# Exploring an antibody interface with a cold-shock protein

The target is a cold-shock protein from Pseudomonadota: MTGTGTTKWYNMHKGIGFITHDGSKEDVIVRLATLHAAGLAQLAEGQRLEFEARMGSQGLEAIMVRPI

The starting antibody Fv, numbered sequentially along each chain: VH: EVQLVQSGAEVKKPGSSVKVSCKASGYNFKLELISWVRQAPGQGLEWMGEILPPNDQAYYAQKFQGRVTITADESTSTAYMELSSLRSEDTAVYYCARNNQKKSTFDYWGQGTLVTVSS VL: NFMLTQPHSVSESPGKTVTISCTRSSGSITSDYVQWYQQRPGSAPTTVIYRNSNRPSGVPDRFSGSIDSSSNSASLTISGLKTEDEADYYCQSFDFSLDAYVFGGGTKLTVL

Predicted structure:
Amino acid sequence: MTGTGTTKWYNMHKGIGFITHDGSKEDVIVRLATLHAAGLAQLAEGQRLEFEARMGSQGLEAIMVRPI
Amino acid sequence: EVQLVQSGAEVKKPGSSVKVSCKASGYNFKLELISWVRQAPGQGLEWMGEILPPNDQAYYAQKFQGRVTITADESTSTAYMELSSLRSEDTAVYYCARNNQKKSTFDYWGQGTLVTVSS
Amino acid sequence: NFMLTQPHSVSESPGKTVTISCTRSSGSITSDYVQWYQQRPGSAPTTVIYRNSNRPSGVPDRFSGSIDSSSNSASLTISGLKTEDEADYYCQSFDFSLDAYVFGGGTKLTVL
């Protein structure tokens, strides 16, 4: 899955959060390692992102993000 | 309306285990953390740990690592806390609470489950 | 790691104002948000203040929260005190070194 979305929430203590995909309205897990690869330390609620996601064992997970 | 409904009171012997359930309704179960907080009689609140259901990843207070297991079942919207090797000082009311990520607060609590550990 | 220290008890008359302190023992009180919970006898806690100073819907505006970085403390202030405010009050924050939530020891508020 590739698309744009909005950060629903991010917990910087746990290094995990969710992005809501604009088109499908599906919630996509985002992890600190993926943010670091994009040069980000955290996300604010409402942060707009372009992202790629894949289905993992625990649901859709972002593998790449970029702020927009 | 968000609700957390816990299993009933339990009386346990030292050395045994207890498993408390917490059924959530009124929100998307997999999008918020469920914490477990206990309160011994006449004492304050003590955070034990929490879980994010879709991640199946639990986080534990250091004091309870090795004795507590927190799990979740997405199909029933139910979280579980199991405490092993029970001692008399584990006598407490055990609460589950939703850890609201947007507000950074435990915004809804279960009714509490009294666990009494006696010989 | 740190502790959050609250007075064991406070009391005040109806209509007056009370302030309950919550002092952090090490590191800065501003390192994370402070929440406040009210617990009546036999009931689960309920949030009265989140993220230092915000009130949930349904909590009267006579409840307010504040941070004083110079004394390394948070405060819960209840003005226009009512008998139904008689309860235990807990502050709470997060300890980054332990990745754990920390509650204060609790304060029993008596309204006389």
């Amino acid at each position: 899955m590739t698309g744009t979305g909005t950060t629903k929430w991010y917990n910087m203590h746990k290094g995990i959060g969710f992005i809501t995909h604009d088109g499908s309205k599906e919630d996509v897990i985002v992890r600190l390692a993926t943010l670091h690869a994009a040069g980000l330390a955290q996300l604010a609620e409402g942060q707009r992102l372009e992202f790629e996601a894949r289905m993992g064992s625990q649901g859709l997970e972002a593998i790449m993000v970029r702020p927009i | 309306e968000v609700q957390l409904v816990q299993s009933g009171a339990e009386v346990k012997k030292p050395g045994s285990s207890v498993k408390v359930s917490c059924k959530a309704s009124g929100y998307n179960f997999k999008l918020e953390l469920i914490s477990w907080v206990r309160q011994a009689p006449g004492q304050g609140l003590e955070w034990m740990g929490e879980i994010l259901p879709p991640n199946d990843q639990a986080y534990y207070a250091q004091k309870f690592q090795g004795r507590v297991t927190i799990t979740a079942d997405e199909s029933t919207s139910t979280a579980y806390m199991e405490l092993s090797s029970l001692r008399s000082e584990d006598t407490a009311v055990y609460y589950c609470a939703r850890n609201n990520q947007k507000k950074s607060t435990f915004d809804y609590w279960g009714q509490g489950t009294l666990v009494t550990v006696s010989s | 790691n740190f502790m959050l220290t609250q007075p064991h008890s406070v009391s005040e008359s109806p209509g007056k104002t009370v302030t309950i302190s919550c002092t952090r023992s090490s590191g800065s009180i501003t390192s994370d948000y402070v929440q406040w919970y009210q617990q009546r006898p036999g009931s689960a806690p309920t949030t009265v203040i989140y993220r230092n100073s915000n009130r949930p819907s349904g909590v009267p505006d006579r409840f307010s929260g504040s941070i004083d970085s110079s004394s390394n403390s948070a405060s819960l202030t209840i003005s226009g005190l009512k008998t139904e405010d008689e309860a235990d009050y807990y502050c709470q924050s997060f300890d980054f070194s332990l990745d754990a939530y920390v509650f204060g020891g609790g304060t029993k508020l008596t309204v006389l």

Every structure here is a computed model, and every binding outcome is a prediction rather than a measurement.

## 1. Arginine at VL 32

Problem: What does D to R at position 32 of VL do?

Solution: The modelled interface deteriorates. In CDR-L1, D32 only grazes target H13, yet the arginine variant cannot be placed reliably. Reversing the charge may be responsible.

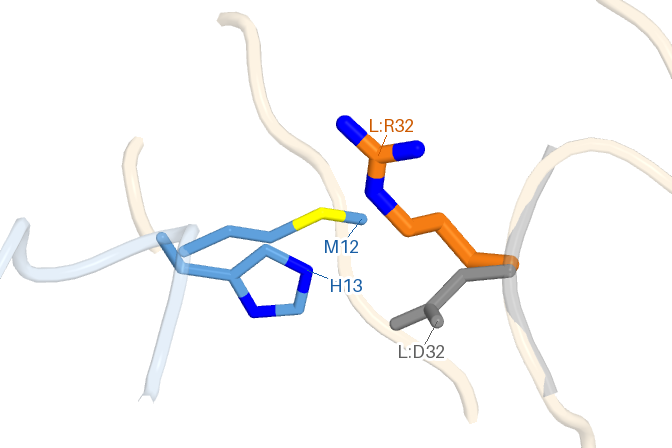
VL D to R at position 32, overlaid on the earlier pose, with the old side chain gray, the new one orange, and target M12 and H13 blue. Each close-up shows one of several predicted models, with close polar atoms joined by dashes; the text follows the consensus of the predictions, so the two can differ.

## 2. Tryptophan at VH 31

Problem: How does L to W at position 31 of VH fare?

Solution: Predicted binding holds level. Both CDR-H1 residues rest against target K8, F18 and D27. The larger ring gains no partners, while a backbone hydrogen bond to target W9 disappears, as does VH K102's packing against target K8.

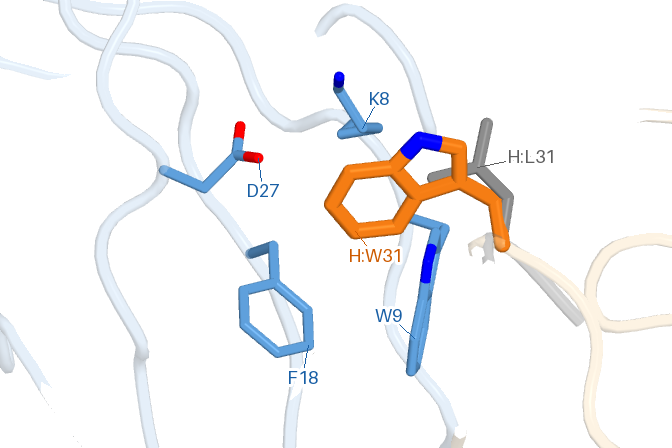
VH L to W at position 31, overlaid in the new pose, with target K8, W9, F18 and D27.

## 3. Asparagine at VL 32

Problem: What about D to N at position 32 of VL?

Solution: This is predicted to diminish binding. Aspartate's faint contact with target H13 gives way to an uncertain pose. Asparagine is similar in size but neutral, suggesting that the negative charge matters.

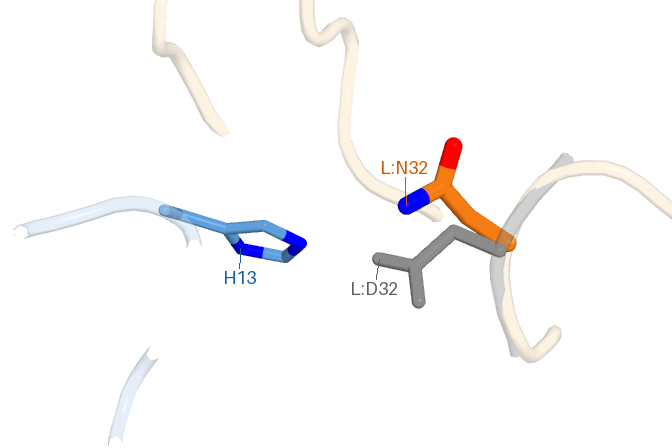
VL D to N at position 32, overlaid on the earlier pose, with target H13.

## 4. Histidine at VH 31

Problem: What follows from L to H at position 31 of VH?

Solution: Expected binding diminishes. Leucine lies against target K8, F18 and D27, whereas the histidine variant finds no dependable placement. This patch may prefer the more hydrophobic leucine or tryptophan.

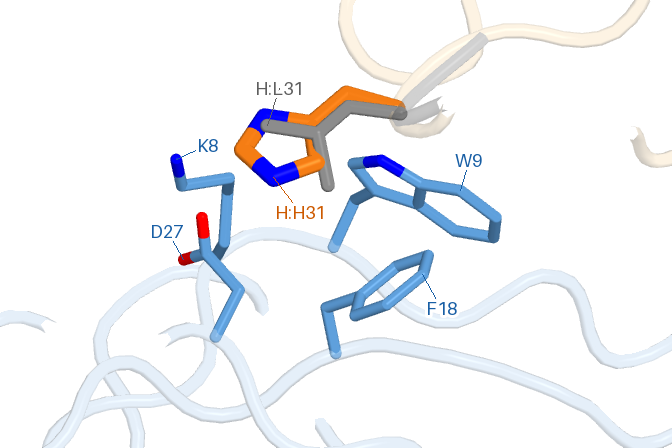
VH L to H at position 31, overlaid on the earlier pose, with target K8, W9, F18 and D27.

## 5. Threonine at VH 55

Problem: What does N to T at position 55 of VH do?

Solution: The modelled interface improves, making this variant the current lead. The CDR-H2 residue gives up packing against target I16 and a hydrogen bond to target R31. It keeps its backbone hydrogen bond to target Q58 and now nestles against that residue. This exchange does not clearly explain the gain.

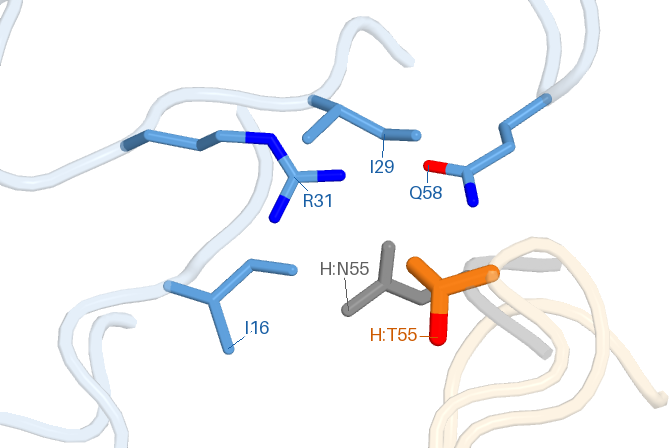
VH N to T at position 55, with target I16, I29, R31 and Q58.

## 6. Arginine at VH 30

Problem: Does K to R at position 30 of VH matter?

Solution: It is predicted to boost binding greatly, and the variant becomes the current lead. In CDR-H1, lysine merely brushes target F18, while arginine hydrogen-bonds to the backbone of target Q58. Both are positive, so arginine's reach and extra hydrogen-bond donors probably make the difference.

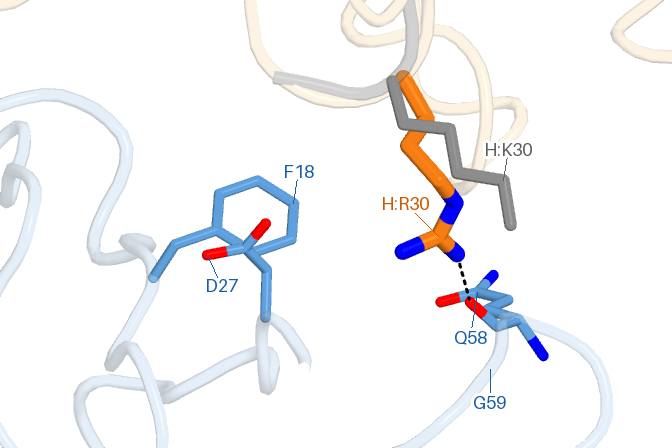
VH K to R at position 30, with target F18, D27, Q58 and G59.

## 7. VH 30 and 55 with VL 101

Problem: How do R to G at position 30 and T to P at position 55 of VH combine with Y to F at position 101 of VL?

Solution: The modelled interface deteriorates sharply. Both VH positions lose their hydrogen bonds to target Q58, and VH K102 leaves target K8. In CDR-L3, VL 101 trades a glancing contact with target K14 for packing against H13. Glycine lacks a side chain and proline constrains the backbone, but no single replacement can be blamed.

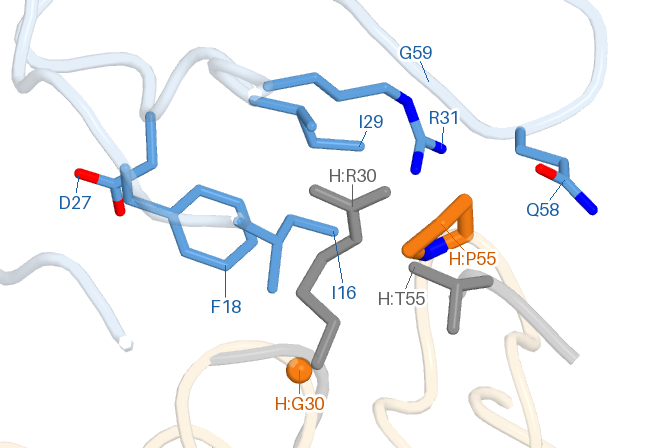
VH R to G at position 30 and T to P at position 55, with target residues including F18 and Q58.

## 8. VH 33 and 59 with VL 99

Problem: What comes of L to I at position 33 and Y to V at position 59 of VH, plus D to K at position 99 of VL?

Solution: Predicted binding diminishes greatly. VH 33 still meets target K14, but VH 59 loses that contact. VL 99 still skims target H13, and VL Y101 gains a hydrogen bond to target K14. Lost aromatic packing or the charge reversal could be responsible, though neither is isolated.

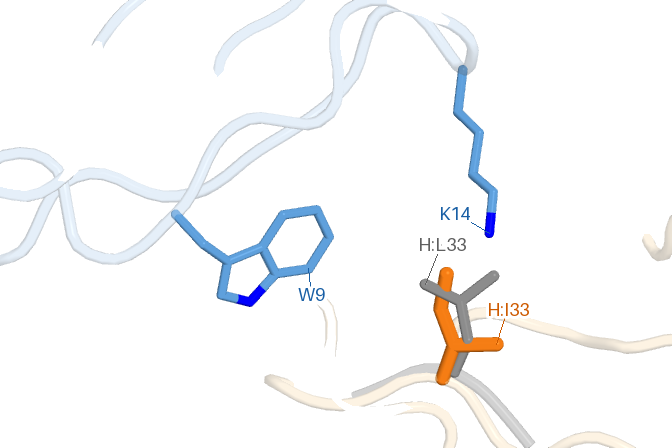
VH L to I at position 33, with target W9 and K14.

## 9. Valine at VH 55

Problem: How does T to V at position 55 of VH compare?

Solution: Expected binding stays much the same. Valine loses the backbone hydrogen bond to target Q58 and only brushes target I16, R31 and Q58, so that bond seems dispensable.

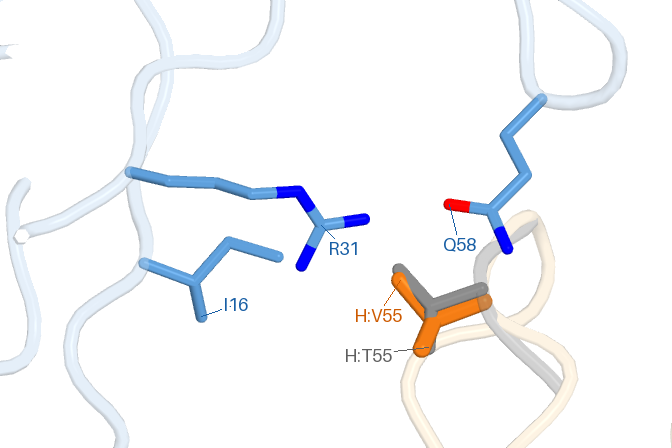
VH T to V at position 55, with target I16, R31 and Q58.

## 10. VH 54, 55 and 101

Problem: What if VH takes P to A at position 54, T to I at position 55 and Q to N at position 101?

Solution: Predicted binding is about even. VH A54 stays peripheral, I55 lies against target I29 and Q58, and N101 preserves CDR-H3's contacts with target W9 and N11.

Elsewhere, VH Q57 hydrogen-bonds to target Q58, and VL D32 and Y101 engage target H13. These gains may offset losing VH R30's hydrogen bond and VH L52's packing against target I16 and F18.

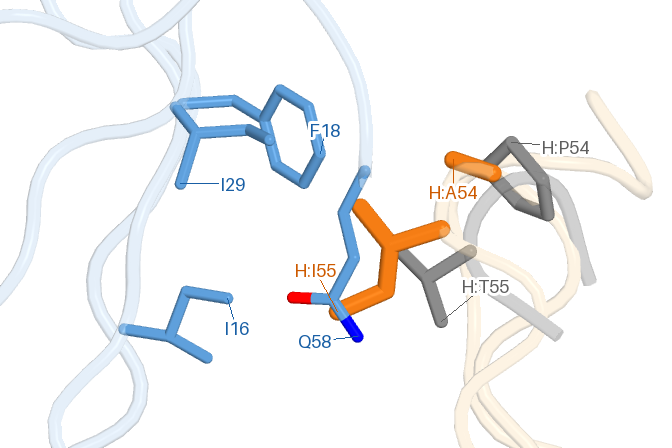
VH P to A at position 54 and T to I at position 55, overlaid in the new pose, with target I16, F18, I29 and Q58.

## 11. Alanine at VH 54

Problem: What does P to A at position 54 of VH do alone?

Solution: The modelled interface holds steady. Proline grazes target F18 and Q58, while alanine settles against F18. CDR-H2 apparently manages without proline's rigidity here.

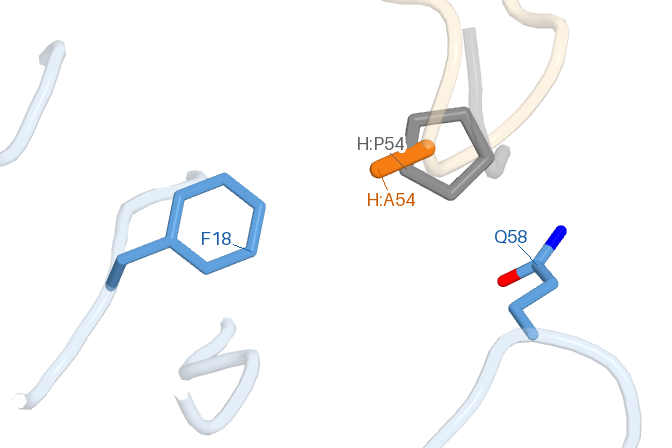
VH P to A at position 54, with target F18 and Q58.

## 12. Methionine at VH 55

Problem: What about T to M at position 55 of VH?

Solution: Little changes in predicted binding. Flexible methionine reaches target I16, I29 and Q58 but loses the backbone hydrogen bond, while VH D56 gains a hydrogen bond to target Q58. Extra hydrophobic contact brings no evident advantage, and the current lead keeps threonine.

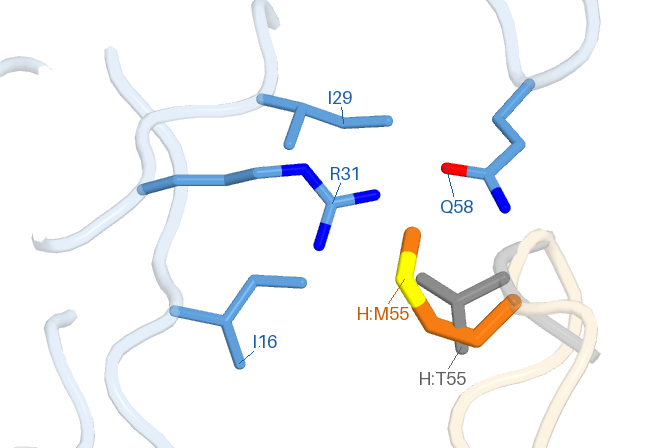
VH T to M at position 55, with target I16, I29, R31 and Q58.

## 13. Glutamine at VH 52

Problem: How does L to Q at position 52 of VH fare?

Solution: The modelled interface deteriorates severely. This CDR-H2 leucine covers target W9, I16 and F18, and with glutamine no trustworthy pose emerges. A polar amide probably suits these hydrophobic strand residues poorly.

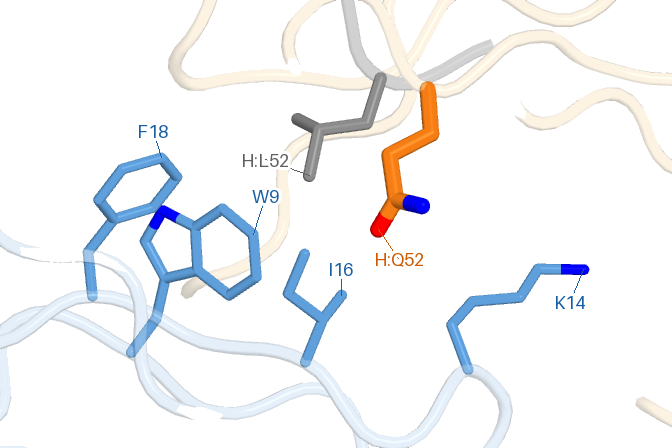
VH L to Q at position 52, with target W9, K14, I16 and F18.

## 14. Tyrosine at VH 54

Problem: What follows from P to Y at position 54 of VH?

Solution: It is predicted to diminish binding. Where proline makes only light contact, tyrosine presses against target F18 and I29 and hydrogen-bonds to D27's backbone. VL also gains contacts with target H13. However, VH R30 loses its hydrogen bond and VH L52 leaves target I16, suggesting that the bulky ring displaces its neighbours.

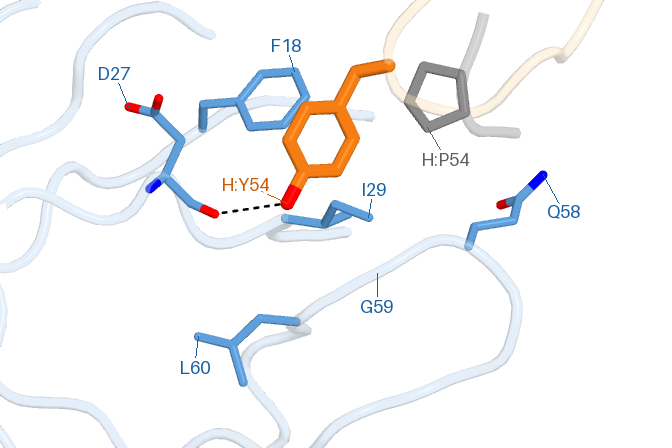
VH P to Y at position 54, with target residues including F18, D27 and I29.

## 15. Glutamine at VH 30

Problem: What does R to Q at position 30 of VH do?

Solution: Expected binding diminishes steeply. The hydrogen bond to target Q58's backbone vanishes, glutamine just skims target F18, and the pose shifts. A shorter, neutral side chain seems unable to stand in for arginine.

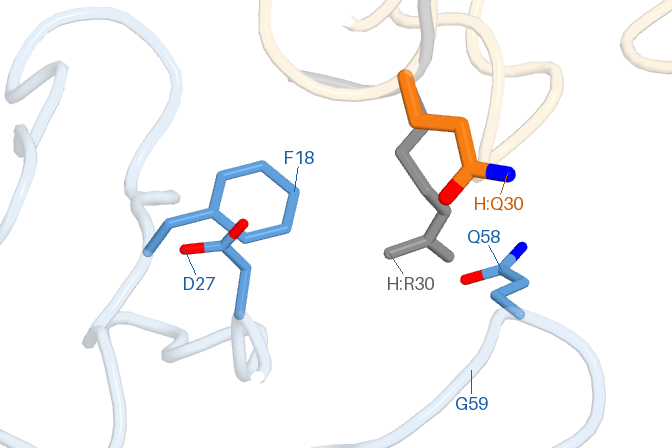
VH R to Q at position 30, with target F18, D27, Q58 and G59.

## 16. Phenylalanine at VH 33

Problem: How does L to F at position 33 of VH compare?

Solution: The modelled interface improves, and this variant becomes the current lead. The CDR-H1 residue keeps its contact with target K14 and adds target W9. An aromatic ring plausibly spans the gap between lysine's hydrocarbon stem and tryptophan's rings.

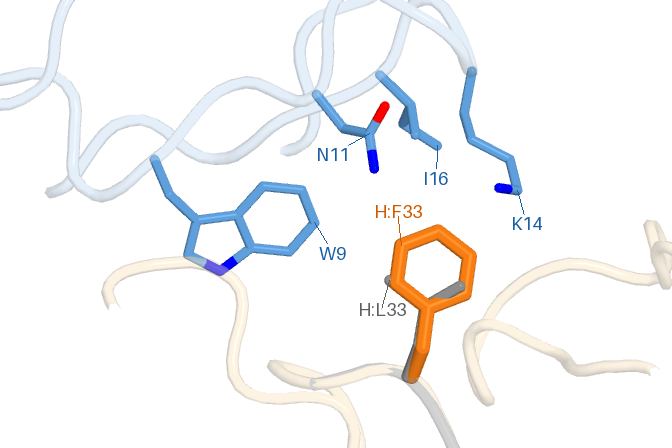
VH L to F at position 33, with target W9, N11, K14 and I16.

## 17. Glutamate at VH 33

Problem: What about F to E at position 33 of VH?

Solution: This is predicted to diminish binding greatly. Glutamate forms a salt bridge with target K14 but abandons W9. VH L52 loses target F18, and VH T55 swaps packing for a backbone hydrogen bond at target Q58. Since VH E50 already pairs with target K14, another acid here probably cannot repay the lost hydrophobic contact.

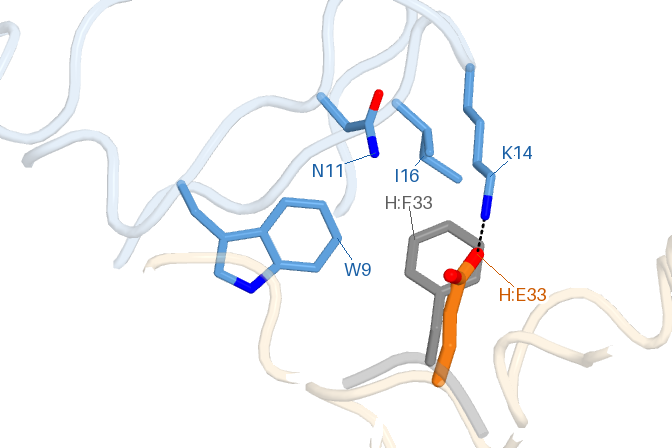
VH F to E at position 33, with target W9, N11, K14 and I16.

## 18. VL 32, 94 and 96

Problem: What if VL takes D to E at position 32, F to H at position 94 and F to V at position 96?

Solution: Together they are predicted to boost binding, and all three enter the current lead. VL E32 brushes target H13, where D32 has no stable contact in the preceding lead. In CDR-L3, H94 and V96 maintain packing against target H13, and VL D99 gains a salt bridge with target K14. Smaller side chains may let the loop settle, but individual contributions are unresolved.

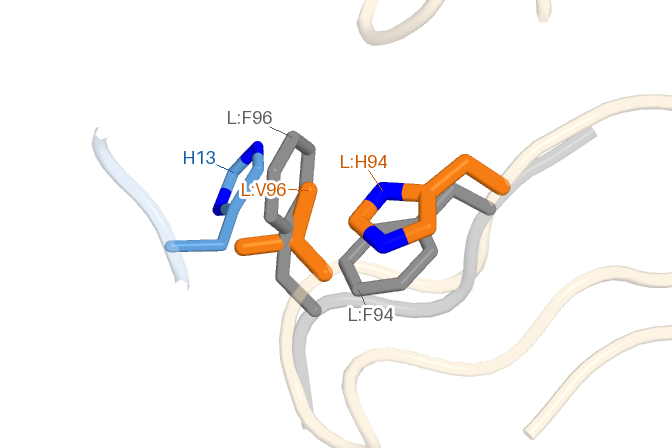
VL F to H at position 94 and F to V at position 96, with target H13.

## What the predictions favor

The best design overall is variant 18, predicted to bind far better than the start. It carries VH R30, F33 and T55 with VL E32, H94 and V96.

Its sequence: VH: EVQLVQSGAEVKKPGSSVKVSCKASGYNFRLEFISWVRQAPGQGLEWMGEILPPTDQAYYAQKFQGRVTITADESTSTAYMELSSLRSEDTAVYYCARNNQKKSTFDYWGQGTLVTVSS VL: NFMLTQPHSVSESPGKTVTISCTRSSGSITSEYVQWYQQRPGSAPTTVIYRNSNRPSGVPDRFSGSIDSSSNSASLTISGLKTEDEADYYCQSHDVSLDAYVFGGGTKLTVL

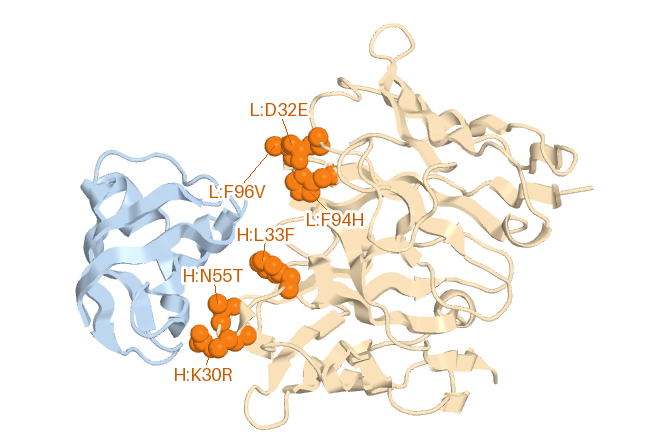
The final complex, with the target pale blue, the binder pale orange and side chains that differ from the start as orange spheres.

The predictions favor hydrophobic cover over target W9, I16 and F18, supplied by VH L31, F33 and L52, with arginine at VH 30 reaching target Q58's backbone. Target K14 is met by packing from VH F33 and Y59 and by the acids VH E50 and VL D99. VH Q101 hydrogen-bonds to target N11, VH K102 pairs with target E45, and VL H94 and V96 lie against target H13, though none of these four is tested alone.

The models also favor an acid at VL 32 and a small residue at VH 54, while VH 55 accepts threonine, valine or methionine. They argue against histidine at VH 31, glutamate at VH 33, glutamine at VH 30 or 52, and tyrosine at VH 54, even where the replacement adds a hydrogen bond or salt bridge.